A mostly helical surface that mixes greasy side chains with acids, bases and small polar groups poses a double problem: a binder must cover the nonpolar parts without burying a charge or a polar group that has no partner. Our target, a NIPSNAP family protein from an unclassified Pseudomonas, offers such a site, and the binder is an antibody Fv. All structures and binding outcomes here are computed, not measured.

Target sequence: MITCHLKYQIDPYQIEAFEHYSKLWIGIVNRMGGTHHGYFLPAEGASNVAYCLFSFPSLSDYERYRKESETDPECISTFALAQEKRFIVSSERTFLRPVLD

Starting binder: VH: EVQLQESGPSLVKPSQTLSLTCSVTGDSITRGNWSWIRKFPGNKLEYMGYISLEGFTYYHPSLKSRISITRDTSKNQYYLQLNSVTTEDTATYYCASNPTGVWGAGTTVTVSS VL: DIVLTQSPATLSVTPGDSVSLSCRASQSILIFFHWYQQKSHESPRLLIKYADELDSGIPSRFSGSGSGTDFTLSINSVETEDFGMYFCQQKFGFFTTFGGGTKLEIK

Computed backbone of the complex, before any changes:
């Protein structure tokens, strides 16, 4: 199992748009063979930092997911939404080995 | 502010190639997706295709054998070519920025002998 | 292909009336749905984006609602400049399609 950690720098004036985007991606990852562990939006402290975590059984499953997302209508439309609204300033993606039990 | 302007012939003979130019000002064509759309007599709109910010092209399946969309980034222009036209290709042709963007004023093209 | 079916084809009203225009998609398109207005001899103008967001400069008498397959454009107290054609558009995935249009005309 491999876990992807994402750290987002977001536009603090567009938190609602980012939240909507997040809900779409939770559904997409779960539908496309992954397990989404959630998005974590600002509550206290920095107003412009968010995180998410999701897992796939292996890096090869993650690679297949990425290739399939290039032609998935919901993925295409969700990426286009983010490009138009520009609520993501930057992101940092890290792959981790989970220790659960 | 983004502005788009269509240019090209208003009359094309059947079996010839229709060629149109879209001139874009106020943004770079490398920063978005750029579309061609046409409106037939009777007010039916048809999405013809687009060229992506990376330069990849996507065409409506019904036109795939006859259509070509290209660009010239140095001129900030993109182009439509539609081969083997018939009278059924008579329409007003629009260029448009993707997806909630601005449309050009449109150019009416008549296909007639 | 995702088909958009607009109804009614023609809507005749008096200025001041409130109206609703319908658009139905042949499959779910979530919120990736937009409304355009086109007056005679003009290019289409975006009114509503993502089902319910007014575009900049659009009067508040216009509103959109719906998600999935059923979408509605509402005009509260129609004004004389509102007469013309209304088109729905879907942008789900690579390819966009348009509805056949609704003509809003004076009674």
């Amino acid at each position: 199992m491999i876990t992807c950690h994402l750290k987002y720098q977001i536009d603090p004036y567009q938190i609602e748009a980012f939240e909507h985007y997040s809900k779409l991606w939770i559904g997409i990852v779960n539908r496309m063979g992954g397990t989404h562990h959630g998005y974590f939006l600002p509550a206290e402290g920095a107003s412009n930092v968010a995180y998410c975590l999701f897992s796939f059984p292996s890096l090869s499953d993650y690679e297949r997911y990425r290739k399939e997302s290039e032609t998935d209508p919901e993925c295409i439309s969700t990426f286009a939404l983010a490009q138009e609204k520009r609520f993501i300033v930057s992101s940092e993606r890290t792959f981790l080995r989970p220790v659960l039990d | 502010e983004v502005q788009l302007q269509e240019s090209g012939p208003s009359l094309v003979k059947p079996s010839q190639t229709l060629s149109l130019t879209c001139s874009v000002t106020g943004d770079s064509i490398t920063r978005g997706n750029w579309s061609w759309i046409r409106k037939f007599p009777g007010n039916k709109l048809e999405y013809m295709g687009y060229i992506s910010l990376e330069g990849f092209t996507y065409y409506h399946p019904s036109l795939k054998s006859r259509i070509s969309i290209t660009r010239d980034t140095s001129k900030n222009q993109y182009y439509l070519q539609l081969n083997s036209v018939t009278t059924e290709d008579t329409a007003t042709y629009y260029c448009a920025s993707n997806p909630t963007g601005v449309w050009g004023a449109g150019t009416t093209v008549t296909v007639s002998s | 292909d995702i088909v958009l079916t607009q109804s009614p084809a023609t809507l005749s009203v008096t200025p001041g009336d409130s109206v609703s225009l319908s658009c139905r998609a042949s499959q779910s398109i979530l919120i990736f749905f937009h409304w355009y207005q086109q007056k005679s001899h003009e290019s289409p103008r975006l009114l509503i984006k993502y089902a319910d967001e007014l575009d900049s400069g659009i009067p508040s008498r216009f509103s959109g609602s719906g998600s999935g397959t059923d979408f509605t454009l509402s005009i509260n107290s129609v004004e004389t400049e509102d007469f013309g054609m209304y088109f729905c558009q879907q942008k789900f995935g690579f390819f966009t399609t348009f509805g056949g249009g609704t003509k809003l005309e004076i009674k």

Numbering runs sequentially along each chain. Binder residues are labelled heavy or light, and unlabelled residues belong to the target. Each variant is made from the baseline, the best design so far, and compared with it.

## Variant 1: light 53

After light p.Glu53Trp, the binder is predicted to bind far more loosely. In the baseline, light Glu53 in CDR-L2 forms a salt bridge with the target's Lys85, whereas the variant has no reliable pose. Tryptophan is bulky and uncharged, so losing the charge pair is a plausible cause. The baseline stands.

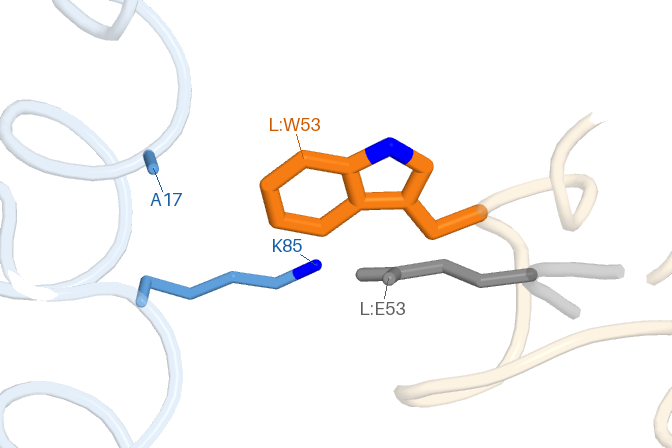
Light p.Glu53Trp near Ala17 and Lys85, with the old side chain gray, the new one orange and target residues blue. These views use one predicted model apiece and draw its polar contacts as dashes; only those that persist from model to model count as bonds in the text.

## Variant 2: light 94

Here light p.Phe94His raises predicted binding. Both rings pack against the target's Ile76 from CDR-L3, and a hydrogen bond appears elsewhere, between heavy Asn33 and Gln83. The smaller, more polar histidine may let the Fv settle a little differently, although the local contact alone does not explain the gain. This variant becomes the baseline.

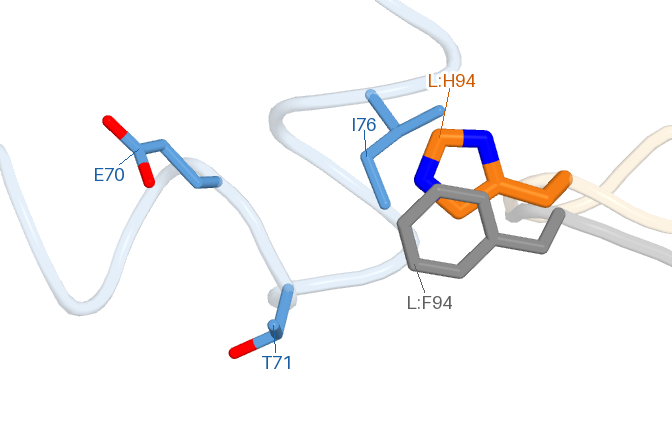
Light p.Phe94His with the target's Glu70, Thr71 and Ile76.

## Variant 3: heavy 33 and light 93

With heavy p.Asn33Gln/light p.Gly93Thr, the binder is predicted to bind much less readily. In the baseline, heavy Asn33 hydrogen-bonds to Gln83, while the backbone of light Gly93 bonds to Ser77 and to the backbone of Pro73. The variant cannot be placed with confidence. A branched threonine may crowd that close approach, but the longer glutamine could also be responsible. Neither edit is kept.

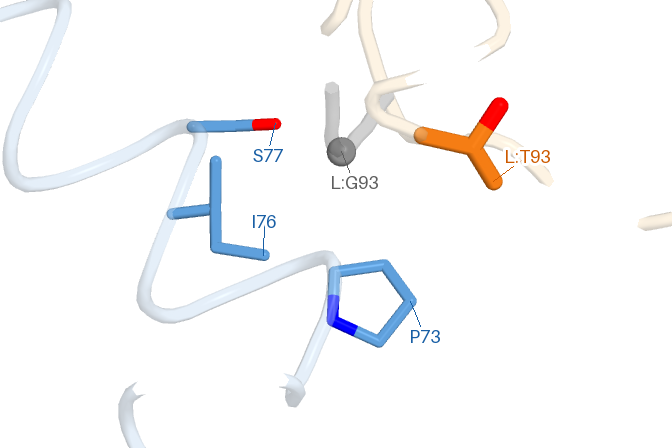
Light p.Gly93Thr laid onto the earlier design's pose, with the target's Pro73, Ile76 and Ser77.

## Variant 4: heavy 100 and light 32

After heavy p.Thr100Ser/light p.Phe32Ile, the binder is expected to bind far more loosely. Heavy Thr100 only grazes Glu84 in the baseline, whereas light Phe32 in CDR-L1 lies against Ser77 and Thr78. No dependable pose emerges. Exchanging a flat ring for a branched chain is the likelier cause, though this pair cannot establish that. Both edits are dropped.

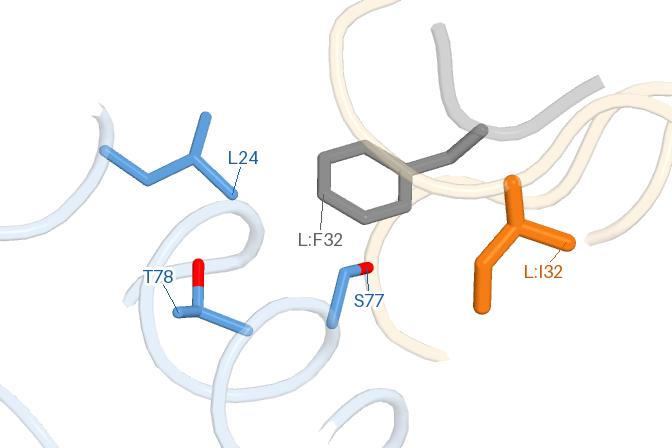
Light p.Phe32Ile with the target's Leu24, Ser77 and Thr78.

## Variant 5: light 32

Here light p.Phe32Gln sharply lowers predicted binding. The binding mode again becomes uncertain, and this time removing the ring that covers Ser77 and Thr78 is the only change. Small side chains leave a helix surface accessible to a broad aromatic face, which neither glutamine nor isoleucine provides. That probably explains the loss, and light Phe32 stays.

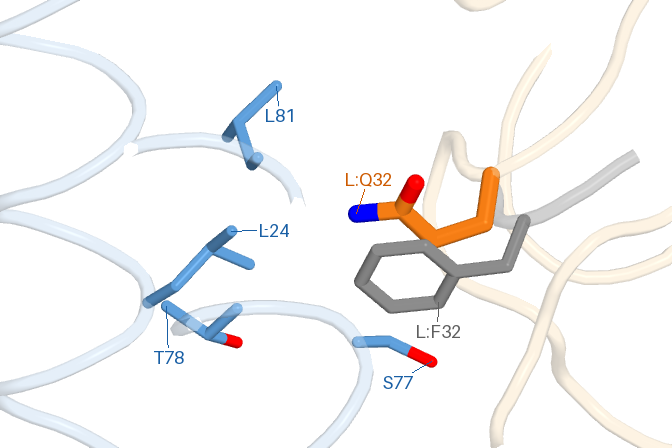
Light p.Phe32Gln with the target's Leu24, Ser77, Thr78 and Leu81.

## Variant 6: light 92 and 93

Carrying light p.Phe92Leu/p.Gly93Glu, the binder is expected to bind much less readily. The baseline packs light Phe92 on Pro73 and Glu74, next to the backbone bonds of light Gly93, but the variant finds no convincing pose. Leucine removes a ring, and glutamate adds bulk and negative charge near an acidic stretch of helix. Either could do the damage, and neither is kept.

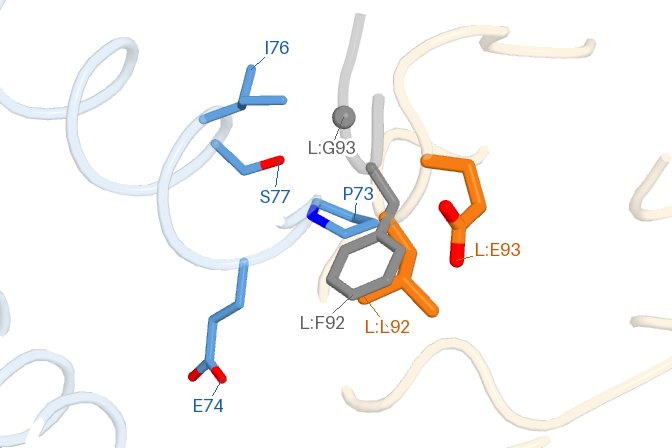
Light p.Phe92Leu/p.Gly93Glu laid onto the earlier design's pose, with the target's Pro73, Glu74, Ile76 and Ser77.

## Variant 7: heavy 31

After heavy p.Arg31Asp, the binder is predicted to bind far more loosely. Heavy Arg31 in CDR-H1 sits close to the like charge of the target's Arg86, so an acid looks attractive on paper. Yet the arginine also packs on Arg86 and makes a backbone hydrogen bond to it, and with aspartate the pose is unresolved. Those contacts may outweigh the repulsion. The baseline is unchanged.

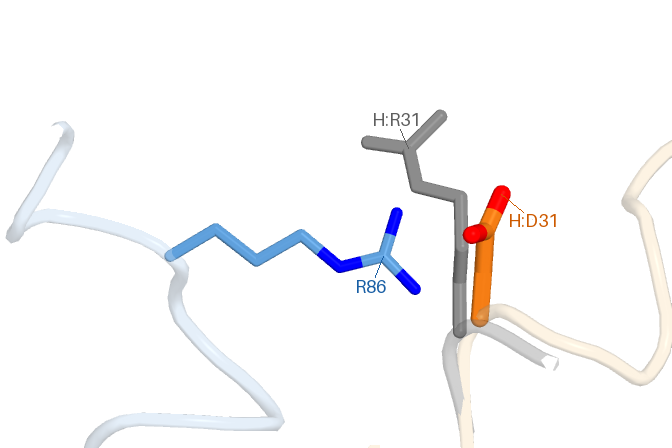
Heavy p.Arg31Asp laid onto the earlier design's pose, with the target's Arg86.

## Variant 8: light 30 and 94

Here light p.Leu30Gly/p.His94Tyr lowers predicted binding. Glycine gives up the packing of light Leu30 on Glu74. Tyrosine still rests on Ile76 and adds a hydrogen bond to the backbone of Glu70, but the bond from heavy Asn33 to Gln83 disappears. The new bond apparently cannot repay the losses, though we cannot apportion them between the edits. Both are discarded.

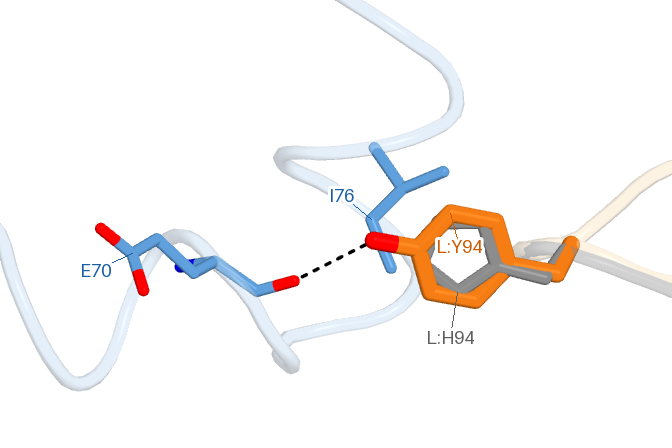
Light p.His94Tyr with the target's Glu70 and Ile76.

## Variant 9: heavy 33

With heavy p.Asn33Lys, the binder is predicted to bind less readily. The hydrogen bond to Gln83 gives way to a glancing contact with Ala80. Also lost are the salt bridge from heavy Asp27 to Arg86, the backbone bond from heavy Arg31 to Arg86, and the packing of heavy Leu53 on Gln83. A longer side chain seems to unsettle this whole edge. Heavy Asn33 stays.

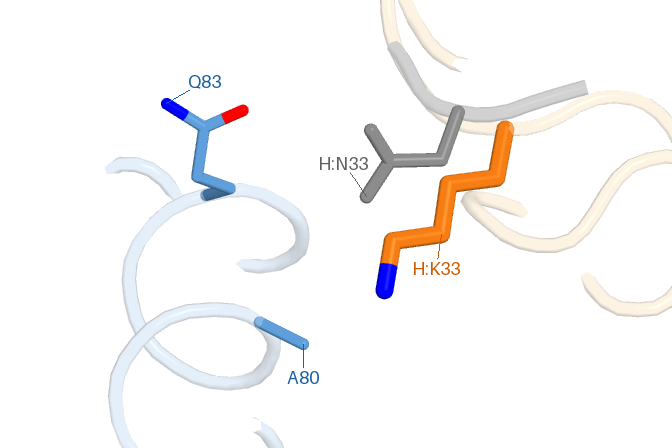
Heavy p.Asn33Lys with the target's Ala80 and Gln83.

## Variant 10: heavy 99 and light 31

After heavy p.Pro99Gly/light p.Ile31Phe, the binder is predicted to bind more tightly. Light Ile31 packs on His20, and phenylalanine extends that contact to the nonpolar Leu24. In CDR-H3, heavy Pro99 packs on Glu84, which glycine only brushes. Light Tyr50 also stops packing on Glu84, while light Lys91 gains a salt bridge to it. Wider nonpolar cover and the new charge pair may both help, so neither edit takes sole credit. Both enter the baseline.

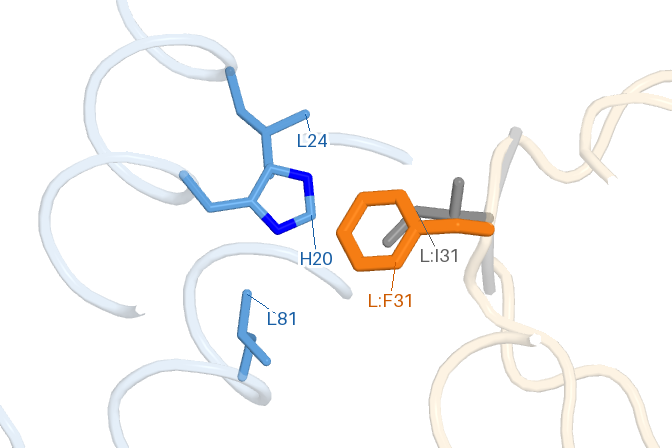
Light p.Ile31Phe with the target's His20, Leu24 and Leu81.

## Variant 11: light 50

Here light p.Tyr50Thr lowers predicted binding. The CDR-L2 tyrosine does double duty, packing on Leu81 and Lys85 and hydrogen-bonding to Glu84. Threonine also has a hydroxyl, but makes no lasting contact with the target, presumably because it is too short. Light Tyr50 is retained.

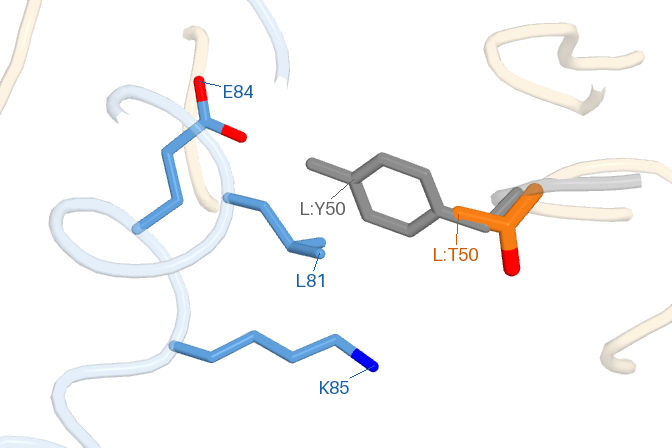
Light p.Tyr50Thr with the target's Leu81, Glu84 and Lys85.

## Variant 12: light 93

Given light p.Gly93Trp, the binder is expected to bind much less readily. The baseline's glycine makes a backbone hydrogen bond to Ser77, and replacing it alone leaves no trustworthy pose. Together with the threonine and glutamate variants, this suggests that the loop needs glycine's small size or backbone freedom to approach the helix. The glycine stays.

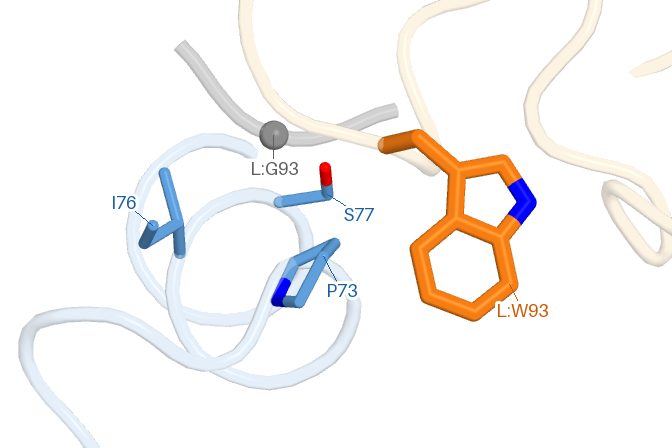
Light p.Gly93Trp laid onto the earlier design's pose, with the target's Pro73, Ile76 and Ser77.

## Variant 13: light 33

After light p.Phe33Leu, the binder is expected to bind about as before. Neither side chain is in steady contact with the target, so a conservative nonpolar swap has little to disturb, even next to the sensitive light Phe32. The edit is not adopted.

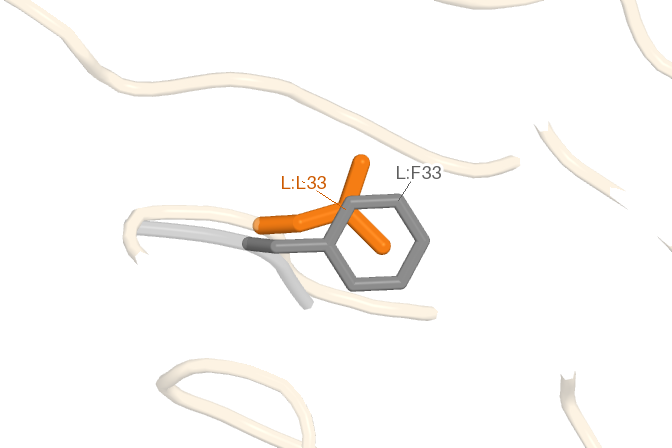
Light p.Phe33Leu, with no target residue close enough to be drawn.

## Variant 14: heavy 32 and light 92

Here heavy p.Gly32Asp/light p.Phe92Trp raises predicted binding. Tryptophan packs on Pro73 and Glu74 just as phenylalanine does, and its larger ring may cover them better. At heavy 32, a faint contact with Arg86 becomes a faint one with Gln83. The aspartate might suit the nearby positive charge, but it forms no salt bridge. The contacts do not settle which edit helps, and both join the baseline.

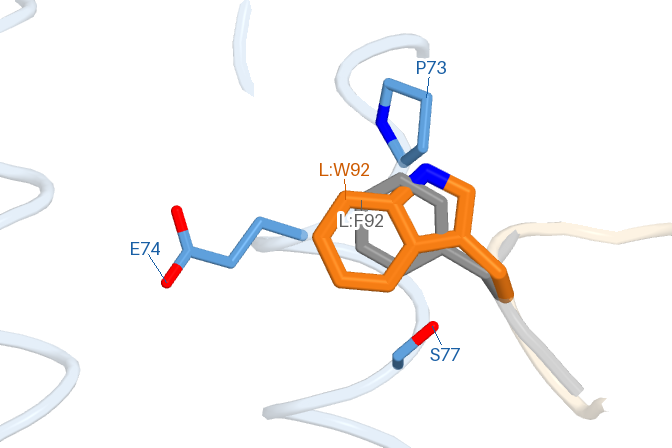
Light p.Phe92Trp with the target's Pro73, Glu74 and Ser77.

## Variant 15: heavy 32

With heavy p.Asp32Glu, the binder is predicted to bind much as before. Aspartate skims Gln83, and the longer glutamate skims Arg86 as well. The charge is unchanged and neither engages firmly, which may be why length matters little. The baseline keeps aspartate.

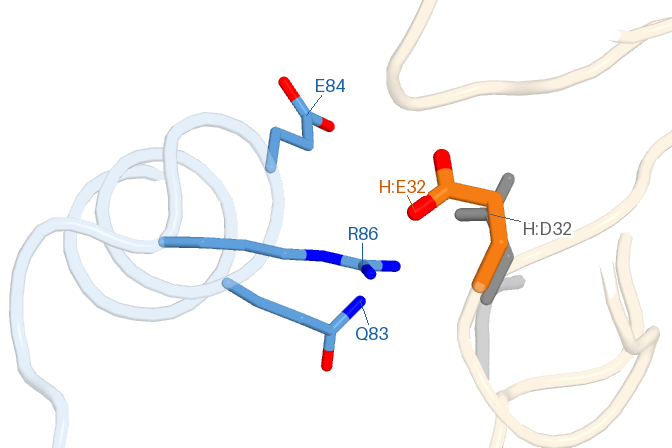
Heavy p.Asp32Glu with the target's Gln83, Glu84 and Arg86.

## Variant 16: heavy 53

After heavy p.Leu53Gln, the binder is expected to bind about as tightly. Glutamine preserves this CDR-H2 position's packing on Gln83 and adds a hydrogen bond to it. Such a bond may gain little, because both amides must give up bonds to water to form it. The baseline keeps leucine.

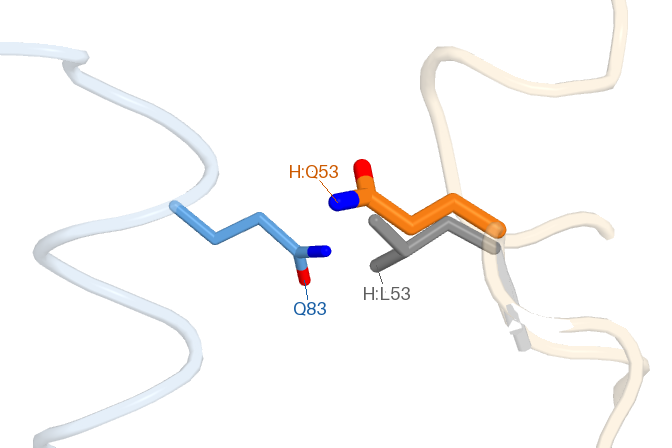
Heavy p.Leu53Gln with the target's Gln83.

## Variant 17: heavy 27 and light 31

Here heavy p.Asp27Thr/light p.Phe31Asp greatly lowers predicted binding. Threonine loses the salt bridge from heavy Asp27 to Arg86. Light Phe31, which in the current baseline packs on Leu24 and Leu81, gives way to an aspartate that packs on and hydrogen-bonds to His20, and the Fv adopts a different pose. Uncovering the leucines and breaking the charge pair could each contribute. Neither edit is kept.

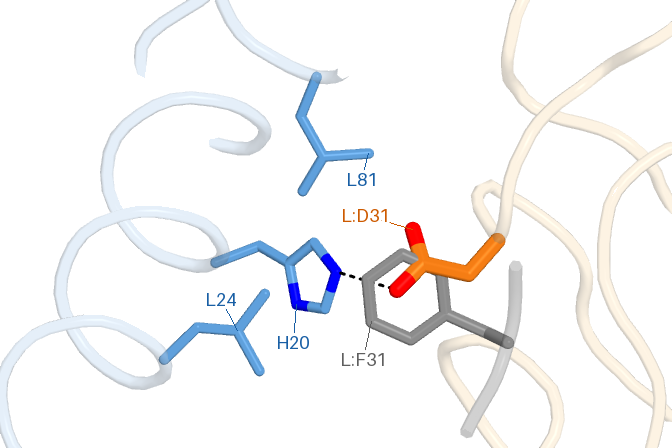
Light p.Phe31Asp with the target's His20, Leu24 and Leu81.

## Variant 18: heavy 99 and light 31

Carrying heavy p.Gly99Ser/light p.Phe31Pro, the binder is expected to bind less readily. Serine packs on Glu84 where glycine only grazes it. Proline touches His20 and Leu24 but no longer Leu81. Elsewhere, light Gly93 regains its backbone bond with Pro73, while light Leu30 loses its packing on Glu74. Proline may reach too little surface or reshape CDR-L1, though the serine's share is unknown. The baseline stands.

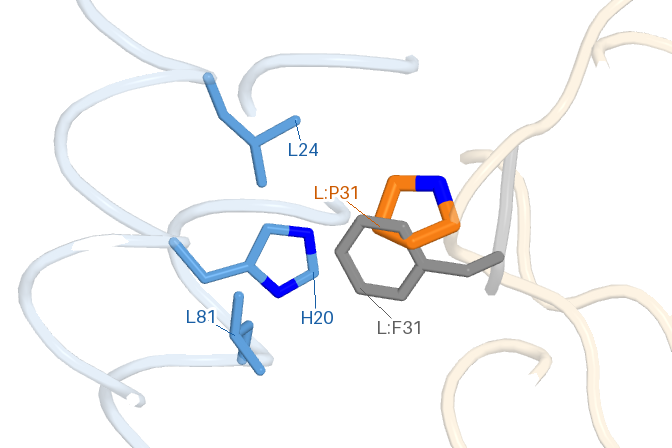
Light p.Phe31Pro with the target's His20, Leu24 and Leu81.

## What the predictions favor

The best design is variant 14, carrying heavy p.Gly32Asp/p.Pro99Gly and light p.Ile31Phe/p.Phe92Trp/p.Phe94His. It is predicted to bind far better than the starting design, with a confidently modelled interface.

Final binder: VH: EVQLQESGPSLVKPSQTLSLTCSVTGDSITRDNWSWIRKFPGNKLEYMGYISLEGFTYYHPSLKSRISITRDTSKNQYYLQLNSVTTEDTATYYCASNGTGVWGAGTTVTVSS VL: DIVLTQSPATLSVTPGDSVSLSCRASQSILFFFHWYQQKSHESPRLLIKYADELDSGIPSRFSGSGSGTDFTLSINSVETEDFGMYFCQQKWGHFTTFGGGTKLEIK

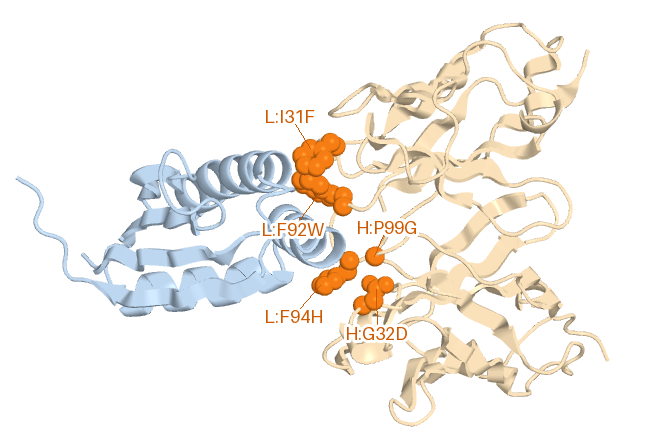
The whole final complex, with the target pale blue, the binder pale orange and side chains that differ from the start as orange spheres.

The predictions favor light-chain rings laid along the target's helical surface: light Phe31 on Leu24 and Leu81, light Phe32 on Ser77 and Thr78, light Trp92 on Pro73 and Glu74, and light His94 on Ile76. Light Tyr50 supplies both a ring for Leu81 and Lys85 and a hydrogen bond for Glu84, and light Leu30 adds packing on Glu74. The support for light 30, 31 and 92 comes only from paired edits. Light 93 is best left as glycine, its backbone bonded to Ser77.

For the charged end of the site, the models favor acids at light 53 for Lys85 and heavy 27 for Arg86, and a lysine at light 91 for Glu84. Heavy 31 prefers arginine to aspartate despite facing Arg86, and heavy 33 does best with its short asparagine. There is some freedom at heavy 32, heavy 53 and light 33. Avoid shrinking the contacting rings to small or aliphatic side chains, crowding light 93, breaking salt bridges, and judging an edit by charge or by an added hydrogen bond alone.